Client: The target is a helix-turn-helix transcriptional regulator from Streptomyces.
Target sequence: MRNLRVRLPQQDDADPEREMSYDIAQQVFEERTALGLTQGELAERSGTKQPAISGIESAKKLPTLGLLLRIAAALDRRLVIRFEKIKDSE
Starting antibody, heavy then light variable domain, each numbered straight along its chain: VH: EVQLQESGPSLVKPSQTLSLTCSVTGVFIEYRPLNWIRKFPGNKFEYMGYIVFGDKAKYNPSLKSRISFTRDTSKNQFYLKLNSVTTEDTATYYCAISLKTIWGAGTTVTVSS VL: DVVMTQSPVSLPVSLGDQASISCRSSQSAVNSEGFTVLHWFLQKPGQSPKLLIYKASDRYSGVPDRFSGSGSGTDFTFKISRVEAEDLGVYFCFQRVNFPATFGGGTKLEIK

Modelled complex:
């Protein structure tokens, strides 16, 4: 049985904070499980507590940038943030 | 490219304190778990422990109060101190920021009179 | 500590032979979320260990498909389907389920 996060398609365009929360949750879950870490182990390696990881992975809250940097480092990843042009459309 | 290099004495007398430095380039250490591992003669590895953000450390119980880790994020270095060494502490010491893929080349320390 | 027992200690082979190394852990290498945290490394003289297999059976990037791992729970096997000269060295299994992480005693793969 898998604990996968399911993105809600209708809400991605209407709520940027919720969209970001789902994207972060999905990436943290995928990277953590690829390393075989429990949420508690990731929390310990990130210098935080297990409820913080659980809250991030359930998309209940957006982590601070500082916490996200620590999580990325504990996952052996570099955090990259880009400001992209808004698509010219109609 | 990420590189780690261990440095310190190659010879230490029994009862002294062994001090080693891991110098890191290519990545900032501030947020990363930072590890020490040693390999004894005869191919026996021992994981010594780690230090993480907030200077929190976790040590192998076999080393108990003899060991401490510190770090200096401004120099991008982290450190090992091992007190009261004996000949049984003769080993090659490695630092690592990923136990899977990113280890230093190791430095050999002999404990001898 | 979780004890990792490898066999054999020394494995003499001819080039082109199949090689098989066993690793037994004294406790399950499966963590509380069901992940197997059992890795295989190769170390050559003067070098740091290089990851070959992680999570018991997944090949690390760039590792040839002649290397494979299998097993679950406490019993694990590492195989080389056709040994090449570059494969010689000491192989270690490694667990990171229970702190401290521990290594097997090594298996030296050498030409007979």
């Amino acid at each position: 049985m898998r604990n996968l996060r399911v993105r809600l398609p209708q809400q991605d365009d209407a709520d940027p904070e919720r969209e970001m929360s789902y994207d972060i949750a999905q990436q943290v879950f995928e990277e953590r499980t690829a390393l075989g870490l429990t949420q508690g182990e990731l929390a310990e390696r990130s210098g935080t507590k297990q409820p913080a990881i659980s809250g991030i992975e359930s998309a209940k809250k957006l982590p601070t940038l500082g916490l996200l940097l620590r999580i990325a480092a504990a996952l052996d990843r570099r955090l990259v943030i880009r400001f992209e042009k808004i698509k010219d459309s109609e | 490219e990420v590189q780690l290099q261990e440095s310190g004495p190659s010879l230490v007398k029994p009862s002294q304190t062994l001090s080693l430095t891991c110098s890191v380039t290519g990545v900032f250490i501030e947020y990363r778990p930072l590890n020490w591992i040693r390999k004894f003669p005869g191919n026996k590895f021992e994981y010594m422990g780690y230090i993480v953000f907030g200077d929190k450390a976790k040590y192998n119980p076999s080393l108990k109060s003899r060991i401490s880790f510190t770090r200096d994020t401004s120099k991008n270095q982290f450190y090992l101190k091992l007190n009261s060494v004996t000949t049984e502490d003769t080993a090659t010491y490695y630092c690592a920021i990923s136990l899977k893929t990113i280890w230093g080349a190791g430095t050999t320390v002999t404990v001898s009179s | 500590d979780v004890v990792m027992t490898q066999s054999p200690v020394s494995l003499p082979v001819s080039l082109g032979d199949q090689a098989s190394i066993s690793c037994r852990s004294s406790q399950s290498a499966v963590n509380s979320e069901g992940f197997t945290v059992l890795h295989w490394f190769l170390q050559k003289p003067g070098q740091s260990p290089k990851l070959l297999i992680y999570k018991a059976s997944d090949r690390y990037s760039g590792v040839p498909d002649r290397f494979s791992g299998s097993g679950s729970g406490t019993d694990f096997t590492f195989k080389i389907s056709r040994v090449e000269a570059e494969d010689l060295g000491v192989y270690f299994c490694f667990q990171r389920v229970n702190f401290p992480a521990t290594f097997g005693g090594g298996t030296k793969l050498e030409i007979k």
Structures and effects alike are computed, the effects from interface scores, and nothing here is measured by experiment. Trial 1 is heavy S98T. What does this swap do?

Consultant: It comes out level with the starting design by the score, so S98 stays. The residue sits in CDR-H3, where the serine side chain hydrogen-bonds to the target's D76. In the model T98 rests against D76 instead, without that bond. Threonine keeps the hydroxyl and adds a methyl group, so the extra contact may roughly offset the lost bond.

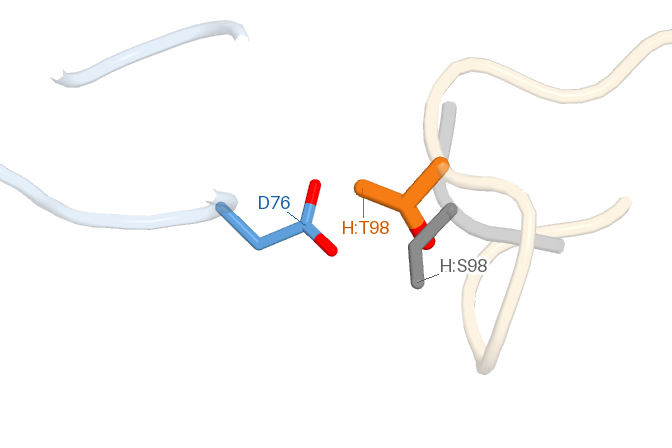
Heavy S98T, drawn with the target's D76. Throughout, dashed lines are the polar contacts of just the one model drawn; the description keeps to bonds found in a majority of the models.

Client: Trial 2 moves to the light chain with F35Y + K55F. What are those two residues doing, and how does the pair fare?

Consultant: The pair is far inferior by the score, and the starting design remains the current lead. F35, in CDR-L1, lies against the target's T33 and G36, while K55, in CDR-L2, only grazes T33 and A34. Neither Y35 nor F55 settles into a reliable position in the model. One swap adds a polar hydroxyl to a greasy ring and the other removes a positive charge. Either could be the cause, and this trial can't separate them.

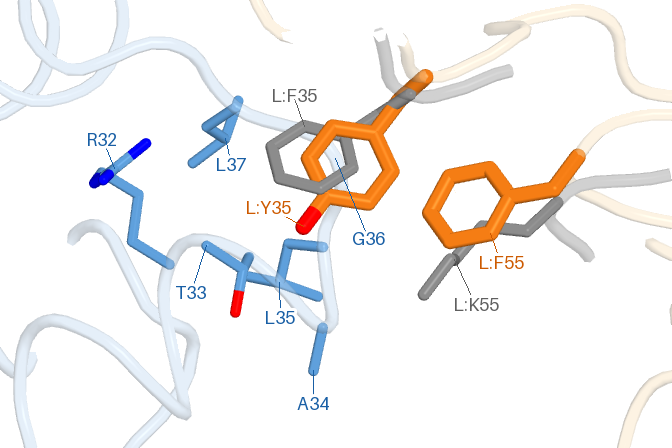
Light F35Y and K55F, drawn with the target's R32, T33, A34, L35, G36 and L37.

Client: Trial 3 is heavy R32F + S98G, one swap in CDR-H1 and one in CDR-H3. What happens?

Consultant: This pair is superior by the score and becomes the current lead. R32 rests on the target's A73, and F32 covers the same alanine. An uncharged aromatic ring probably suits that small nonpolar residue better than arginine does. G98 gives up serine's hydrogen bond to D76, but the neighbouring heavy L99 now meets D76 with both its side chain and a backbone hydrogen bond. There is a cost: heavy K100 loses its contact with L35 and sits near R45, which is also positive. The credit belongs to the pair, since neither swap is tested alone.

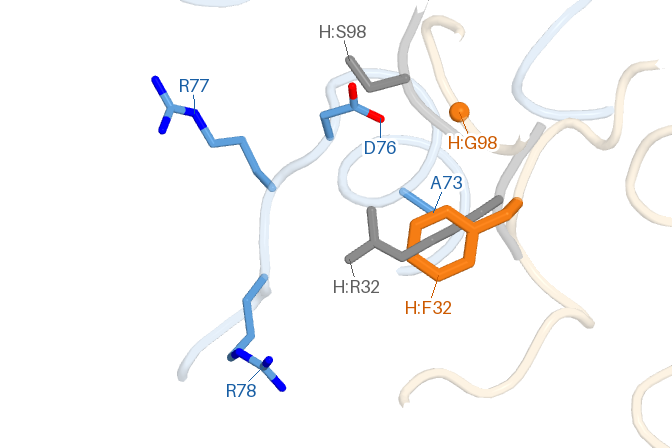
Heavy R32F and S98G, drawn with the target's A73, D76, R77 and R78.

Client: Trial 4 joins heavy Y31S + light R96K. What is at stake at each position?

Consultant: The pair is far inferior by the score, so both original residues stay. Heavy Y31, in CDR-H1, packs against the target's L69 and R70. Light R96, in CDR-L3, hydrogen-bonds to the backbone of L35 and forms a salt bridge with E41, though it also lies near the like-charged R45. Neither replacement finds a dependable position in the model. Serine lacks the tyrosine ring, which may matter. Lysine keeps the positive charge, so lost charge can't be the explanation at 96. How the blame divides is unknown.

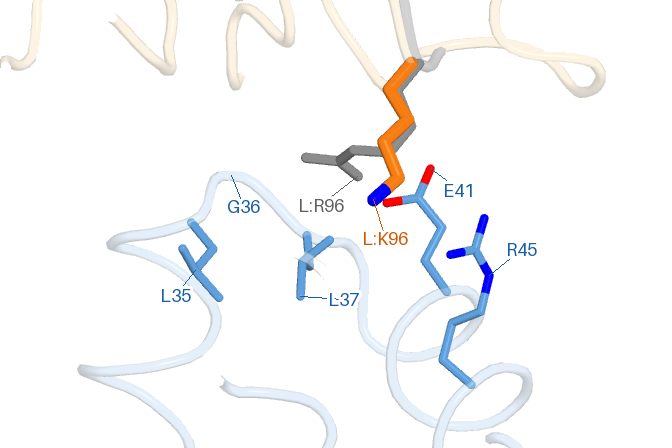
Light R96K, drawn with the target's L35, G36, L37, E41 and R45.

Client: Trial 5 is light Y54Q, a framework position. Does it matter?

Consultant: Hardly: the swap is level by the score, and Y54 is kept. The tyrosine only brushes the target's A34, and Q54 only brushes L35. Heavy L99 gains some contact with R45, without visible benefit. With so little contact on either side of the swap, there is probably not much to win or lose.

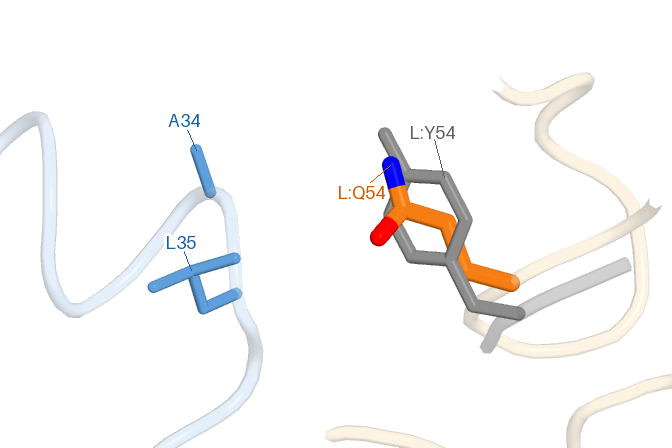
Light Y54Q, drawn with the target's A34 and L35.

Client: Trial 6 is light E33D, in CDR-L1. The charge is the same, so does the shorter side chain change anything?

Consultant: Yes, D33 is inferior by the score, and E33 stays. The glutamate does three jobs: a salt bridge with the target's R32, packing on T38 and a hydrogen bond to the backbone of Q39. Aspartate keeps the first two and loses the third. Light R96 picks up contact with L37, but that doesn't rescue the result. The likely reason is reach, as aspartate is one carbon shorter.

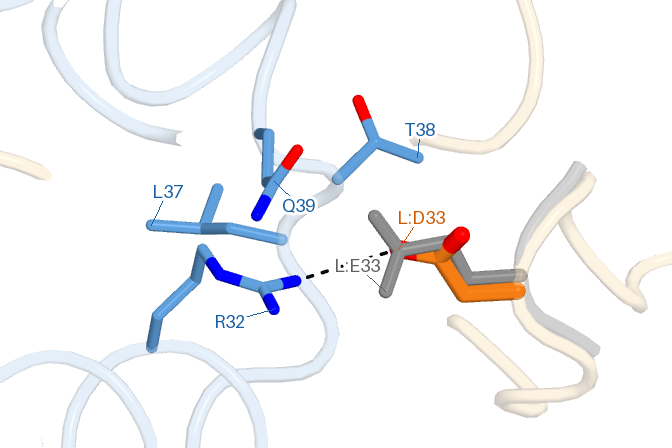
Light E33D, drawn with the target's R32, L37, T38 and Q39.

Client: Trial 7 pairs heavy L99K + light N31A. What do these replace?

Consultant: They replace two working contacts, and the pair is far inferior by the score. Heavy L99 packs on the target's L35 and D76 and adds a backbone hydrogen bond to D76. Light N31, in CDR-L1, hydrogen-bonds to the backbone of G36 and packs on T38. In the model neither K99 nor A31 has a settled position. Alanine can't make a side-chain hydrogen bond, and lysine puts a charge where a greasy residue was, so either may contribute. The lead keeps both L99 and N31.

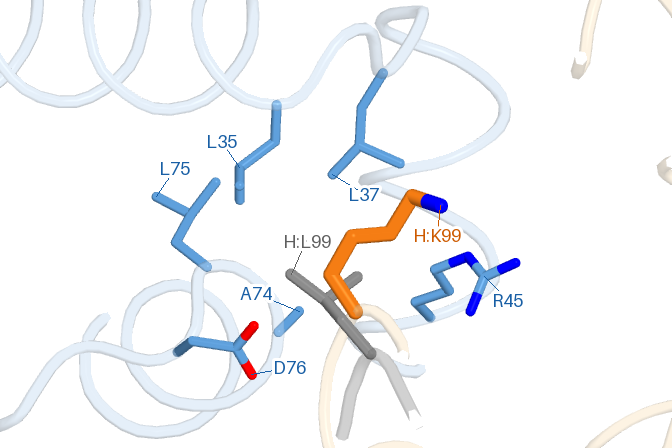
Heavy L99K, drawn with the target's L35, L37, R45, A74, L75 and D76.

Client: Trial 8 is heavy Y31W. How does a larger aromatic do there?

Consultant: It is inferior by the score, so Y31 remains. W31 packs on the same two target residues, L69 and R70, and heavy L99 even gains contact with R45. The listed contacts therefore don't explain the drop. Tryptophan's extra bulk may fit less well, but that is only a guess.

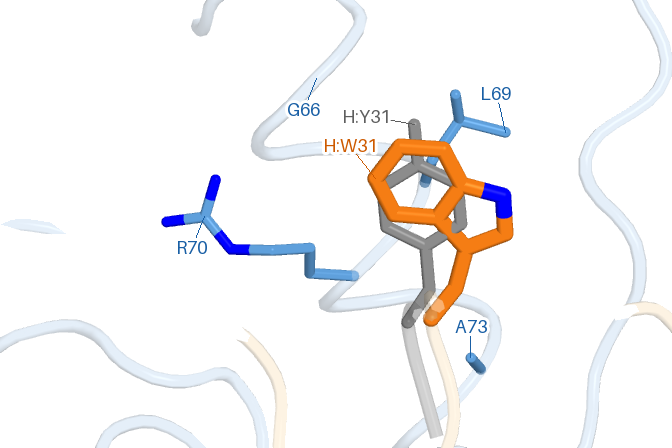
Heavy Y31W, drawn with the target's G66, L69, R70 and A73.

Client: Trial 9 is heavy Y50F + F53W, both in CDR-H2. What changes?

Consultant: The pair is superior by the score, and it is the new current lead. Y50 hydrogen-bonds to the target's E44, whereas F50 packs against it. W53 covers R70 as F53 does, with a larger aromatic surface that may suit arginine's long side chain. Heavy K58 also gains packing on E44. The two swaps arrive together, so neither earns the credit alone.

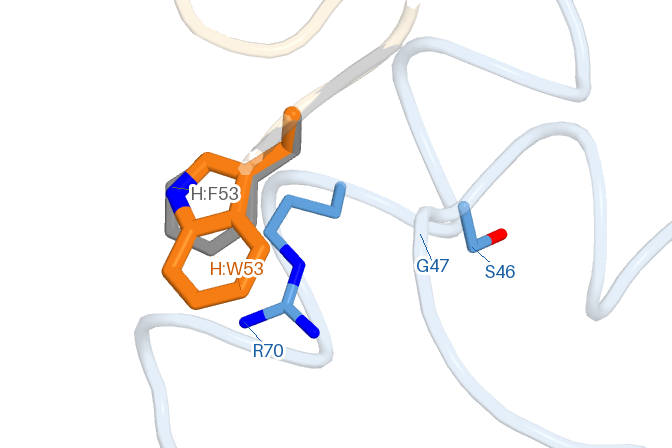
Heavy F53W, drawn with the target's S46, G47 and R70.

Client: Trial 10 is heavy F50P + light Y54D. What becomes of the contact with E44?

Consultant: It has no reliable replacement, and the pair is far inferior by the score. P50 has no settled position in the model, and neither does D54. Proline lacks the phenylalanine ring that packs on E44, which probably hurts. Light 54 accepts glutamine in trial 5, but that says little about a negative charge there, so D54 may share the blame. F50 and Y54 stay.

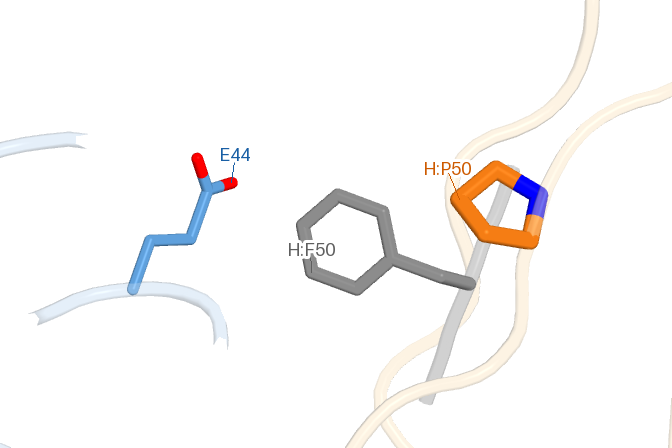
Heavy F50P, drawn with the target's E44.

Client: Trial 11 is light R96T. R96 has a salt bridge and a hydrogen bond, so what does threonine do in its place?

Consultant: It is superior by the score and becomes the current lead, even though it makes fewer contacts. R96's hydrogen bond to the backbone of L35 and its salt bridge with E41 both go, and T96 just touches E41. Light V37 gains packing on G36. A plausible reason is that removing the arginine also removes a positive charge from beside the target's R45. This is a single swap, so the gain belongs to it.

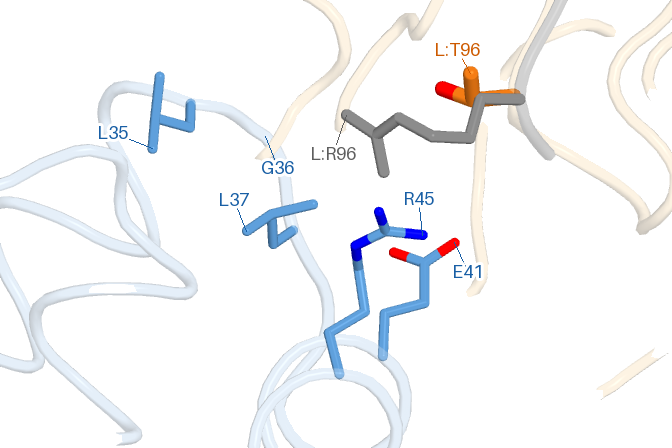
Light R96T, drawn with the target's L35, G36, L37, E41 and R45.

Client: Trial 12 is heavy F50R + I97N. E44 is negative, so how does an arginine at 50 fare?

Consultant: The pair is inferior by the score, and F50 and I97 stay. R50 does form a salt bridge with E44, but heavy K58 loses its own, so the new one seems to replace an old one. R50 also crowds the like-charged R45. In CDR-H3, I97 only skims D76, and N97 has no steady contact with the target. Heavy T101 loses its hydrogen bond to D76 as well. The trial can't say which swap costs more.

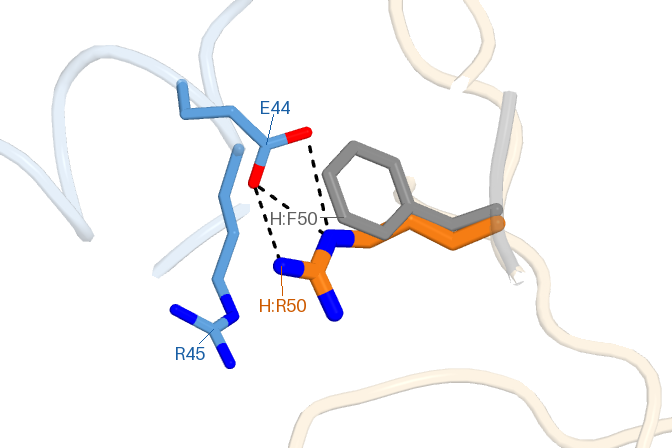
Heavy F50R, drawn with the target's E44 and R45.

Client: Trial 13 is heavy Y31N + L99K. What survives of the contacts?

Consultant: Some of them do, yet the pair is inferior by the score. N31 still packs on the target's L69 and R70, though without an aromatic ring. In the current lead, L99 packs on L35, L37, L75 and D76. K99 keeps only L35, along with the backbone hydrogen bond to D76. Lysine's charge is probably a poor match for that leucine cluster, but N31 may also play a part. The lead is unchanged.

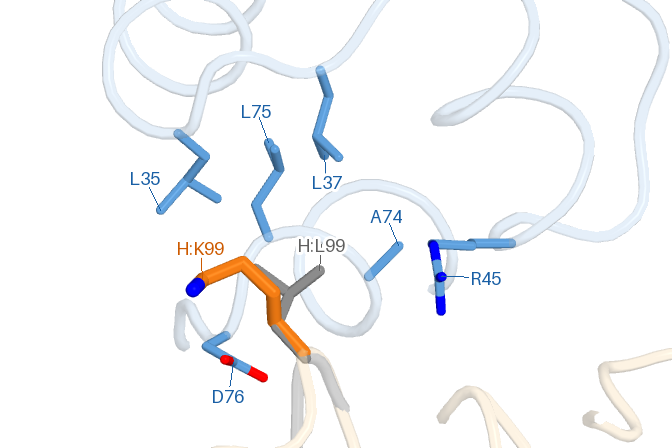
Heavy L99K, drawn with the target's L35, L37, R45, A74, L75 and D76.

Client: Trial 14 is heavy L99N + light A101Y. Can polar contacts stand in for the greasy ones?

Consultant: Apparently so, because the pair is level by the score, though it does not displace the lead. N99 gives up the three leucines but hydrogen-bonds to the target's R45 and D76 and to the backbone of A74. It also keeps the backbone bond to D76. Light A101, in CDR-L3, has no steady contact, while Y101 hydrogen-bonds to R45. Against that, heavy T101 loses its bond to D76. The gains and losses seem to cancel.

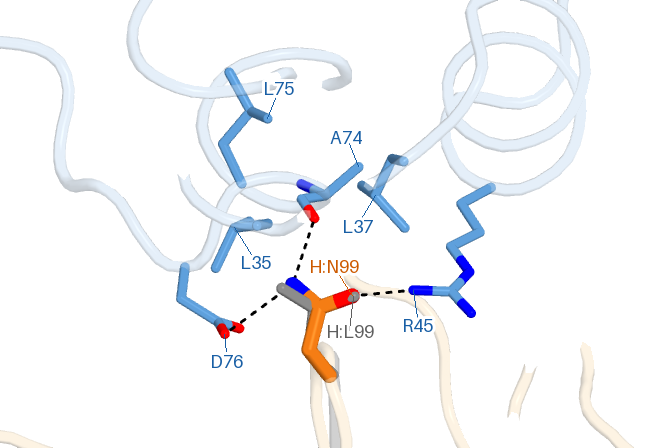
Heavy L99N, drawn with the target's L35, L37, R45, A74, L75 and D76.

Client: Trial 15 is heavy F32Y + L99K. Does a lysine near D76 find a partner here?

Consultant: It does, forming a salt bridge with D76, yet the pair is inferior by the score. K99 still packs on L35 and D76 but loses L37, L75 and the backbone hydrogen bond. The salt bridge may not repay those losses. Y32 rests on A73 just as F32 does, so the contacts show no clear fault there, but its added hydroxyl can't be cleared either.

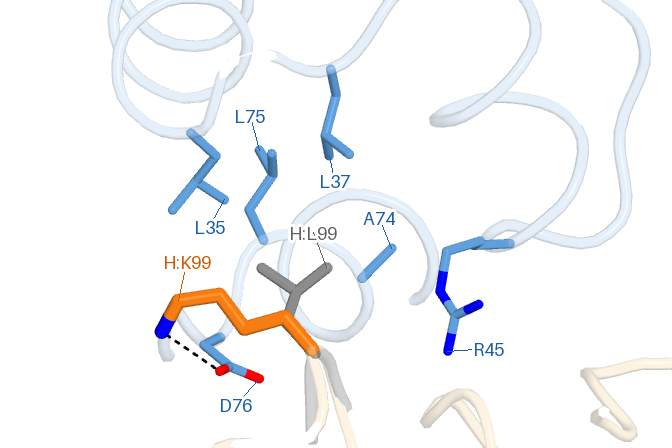
Heavy L99K, drawn with the target's L35, L37, R45, A74, L75 and D76.

Client: Which design finishes as the best?

Consultant: The lead from trial 11 does, carrying heavy R32F + S98G + Y50F + F53W and light R96T. It is far superior to the starting design by the score.
Final design, heavy then light: VH: EVQLQESGPSLVKPSQTLSLTCSVTGVFIEYFPLNWIRKFPGNKFEYMGFIVWGDKAKYNPSLKSRISFTRDTSKNQFYLKLNSVTTEDTATYYCAIGLKTIWGAGTTVTVSS VL: DVVMTQSPVSLPVSLGDQASISCRSSQSAVNSEGFTVLHWFLQKPGQSPKLLIYKASDRYSGVPDRFSGSGSGTDFTFKISRVEAEDLGVYFCFQTVNFPATFGGGTKLEIK

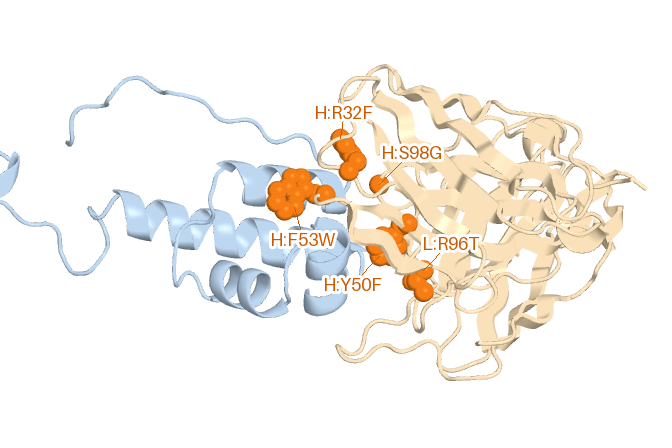
The whole final complex, with the target pale blue, the binder pale orange and the side chains that differ from the start as orange spheres.

Client: So what does this target want from a binder?

Consultant: The predictions favor aromatic side chains along the heavy chain's first two loops: Y31 on L69 and R70, F32 on A73, F50 on E44 and W53 on R70. At 31, tryptophan alone is inferior, and serine and asparagine each fail in a pair. At 50, proline and arginine also fail only in pairs, so the case for phenylalanine is good but not isolated. K58 supplies the positive charge for E44.

In CDR-H3, position 99 favors leucine against L35, L37 and L75. Asparagine may serve too, having come out level in a pair, but lysine is inferior in all three of its pairs.

On the light chain, E33 needs its full length, as the single swap to aspartate shows. N31 and F35 look worth keeping for their contacts around G36, though each is tested only alongside another swap. Position 96 favors a small, uncharged threonine over arginine. Position 54 matters little when tyrosine becomes glutamine.

The main thing to avoid is extra positive charge near the target's R45, even when it brings a salt bridge. The next is trading a well-packed greasy contact for a lone charge.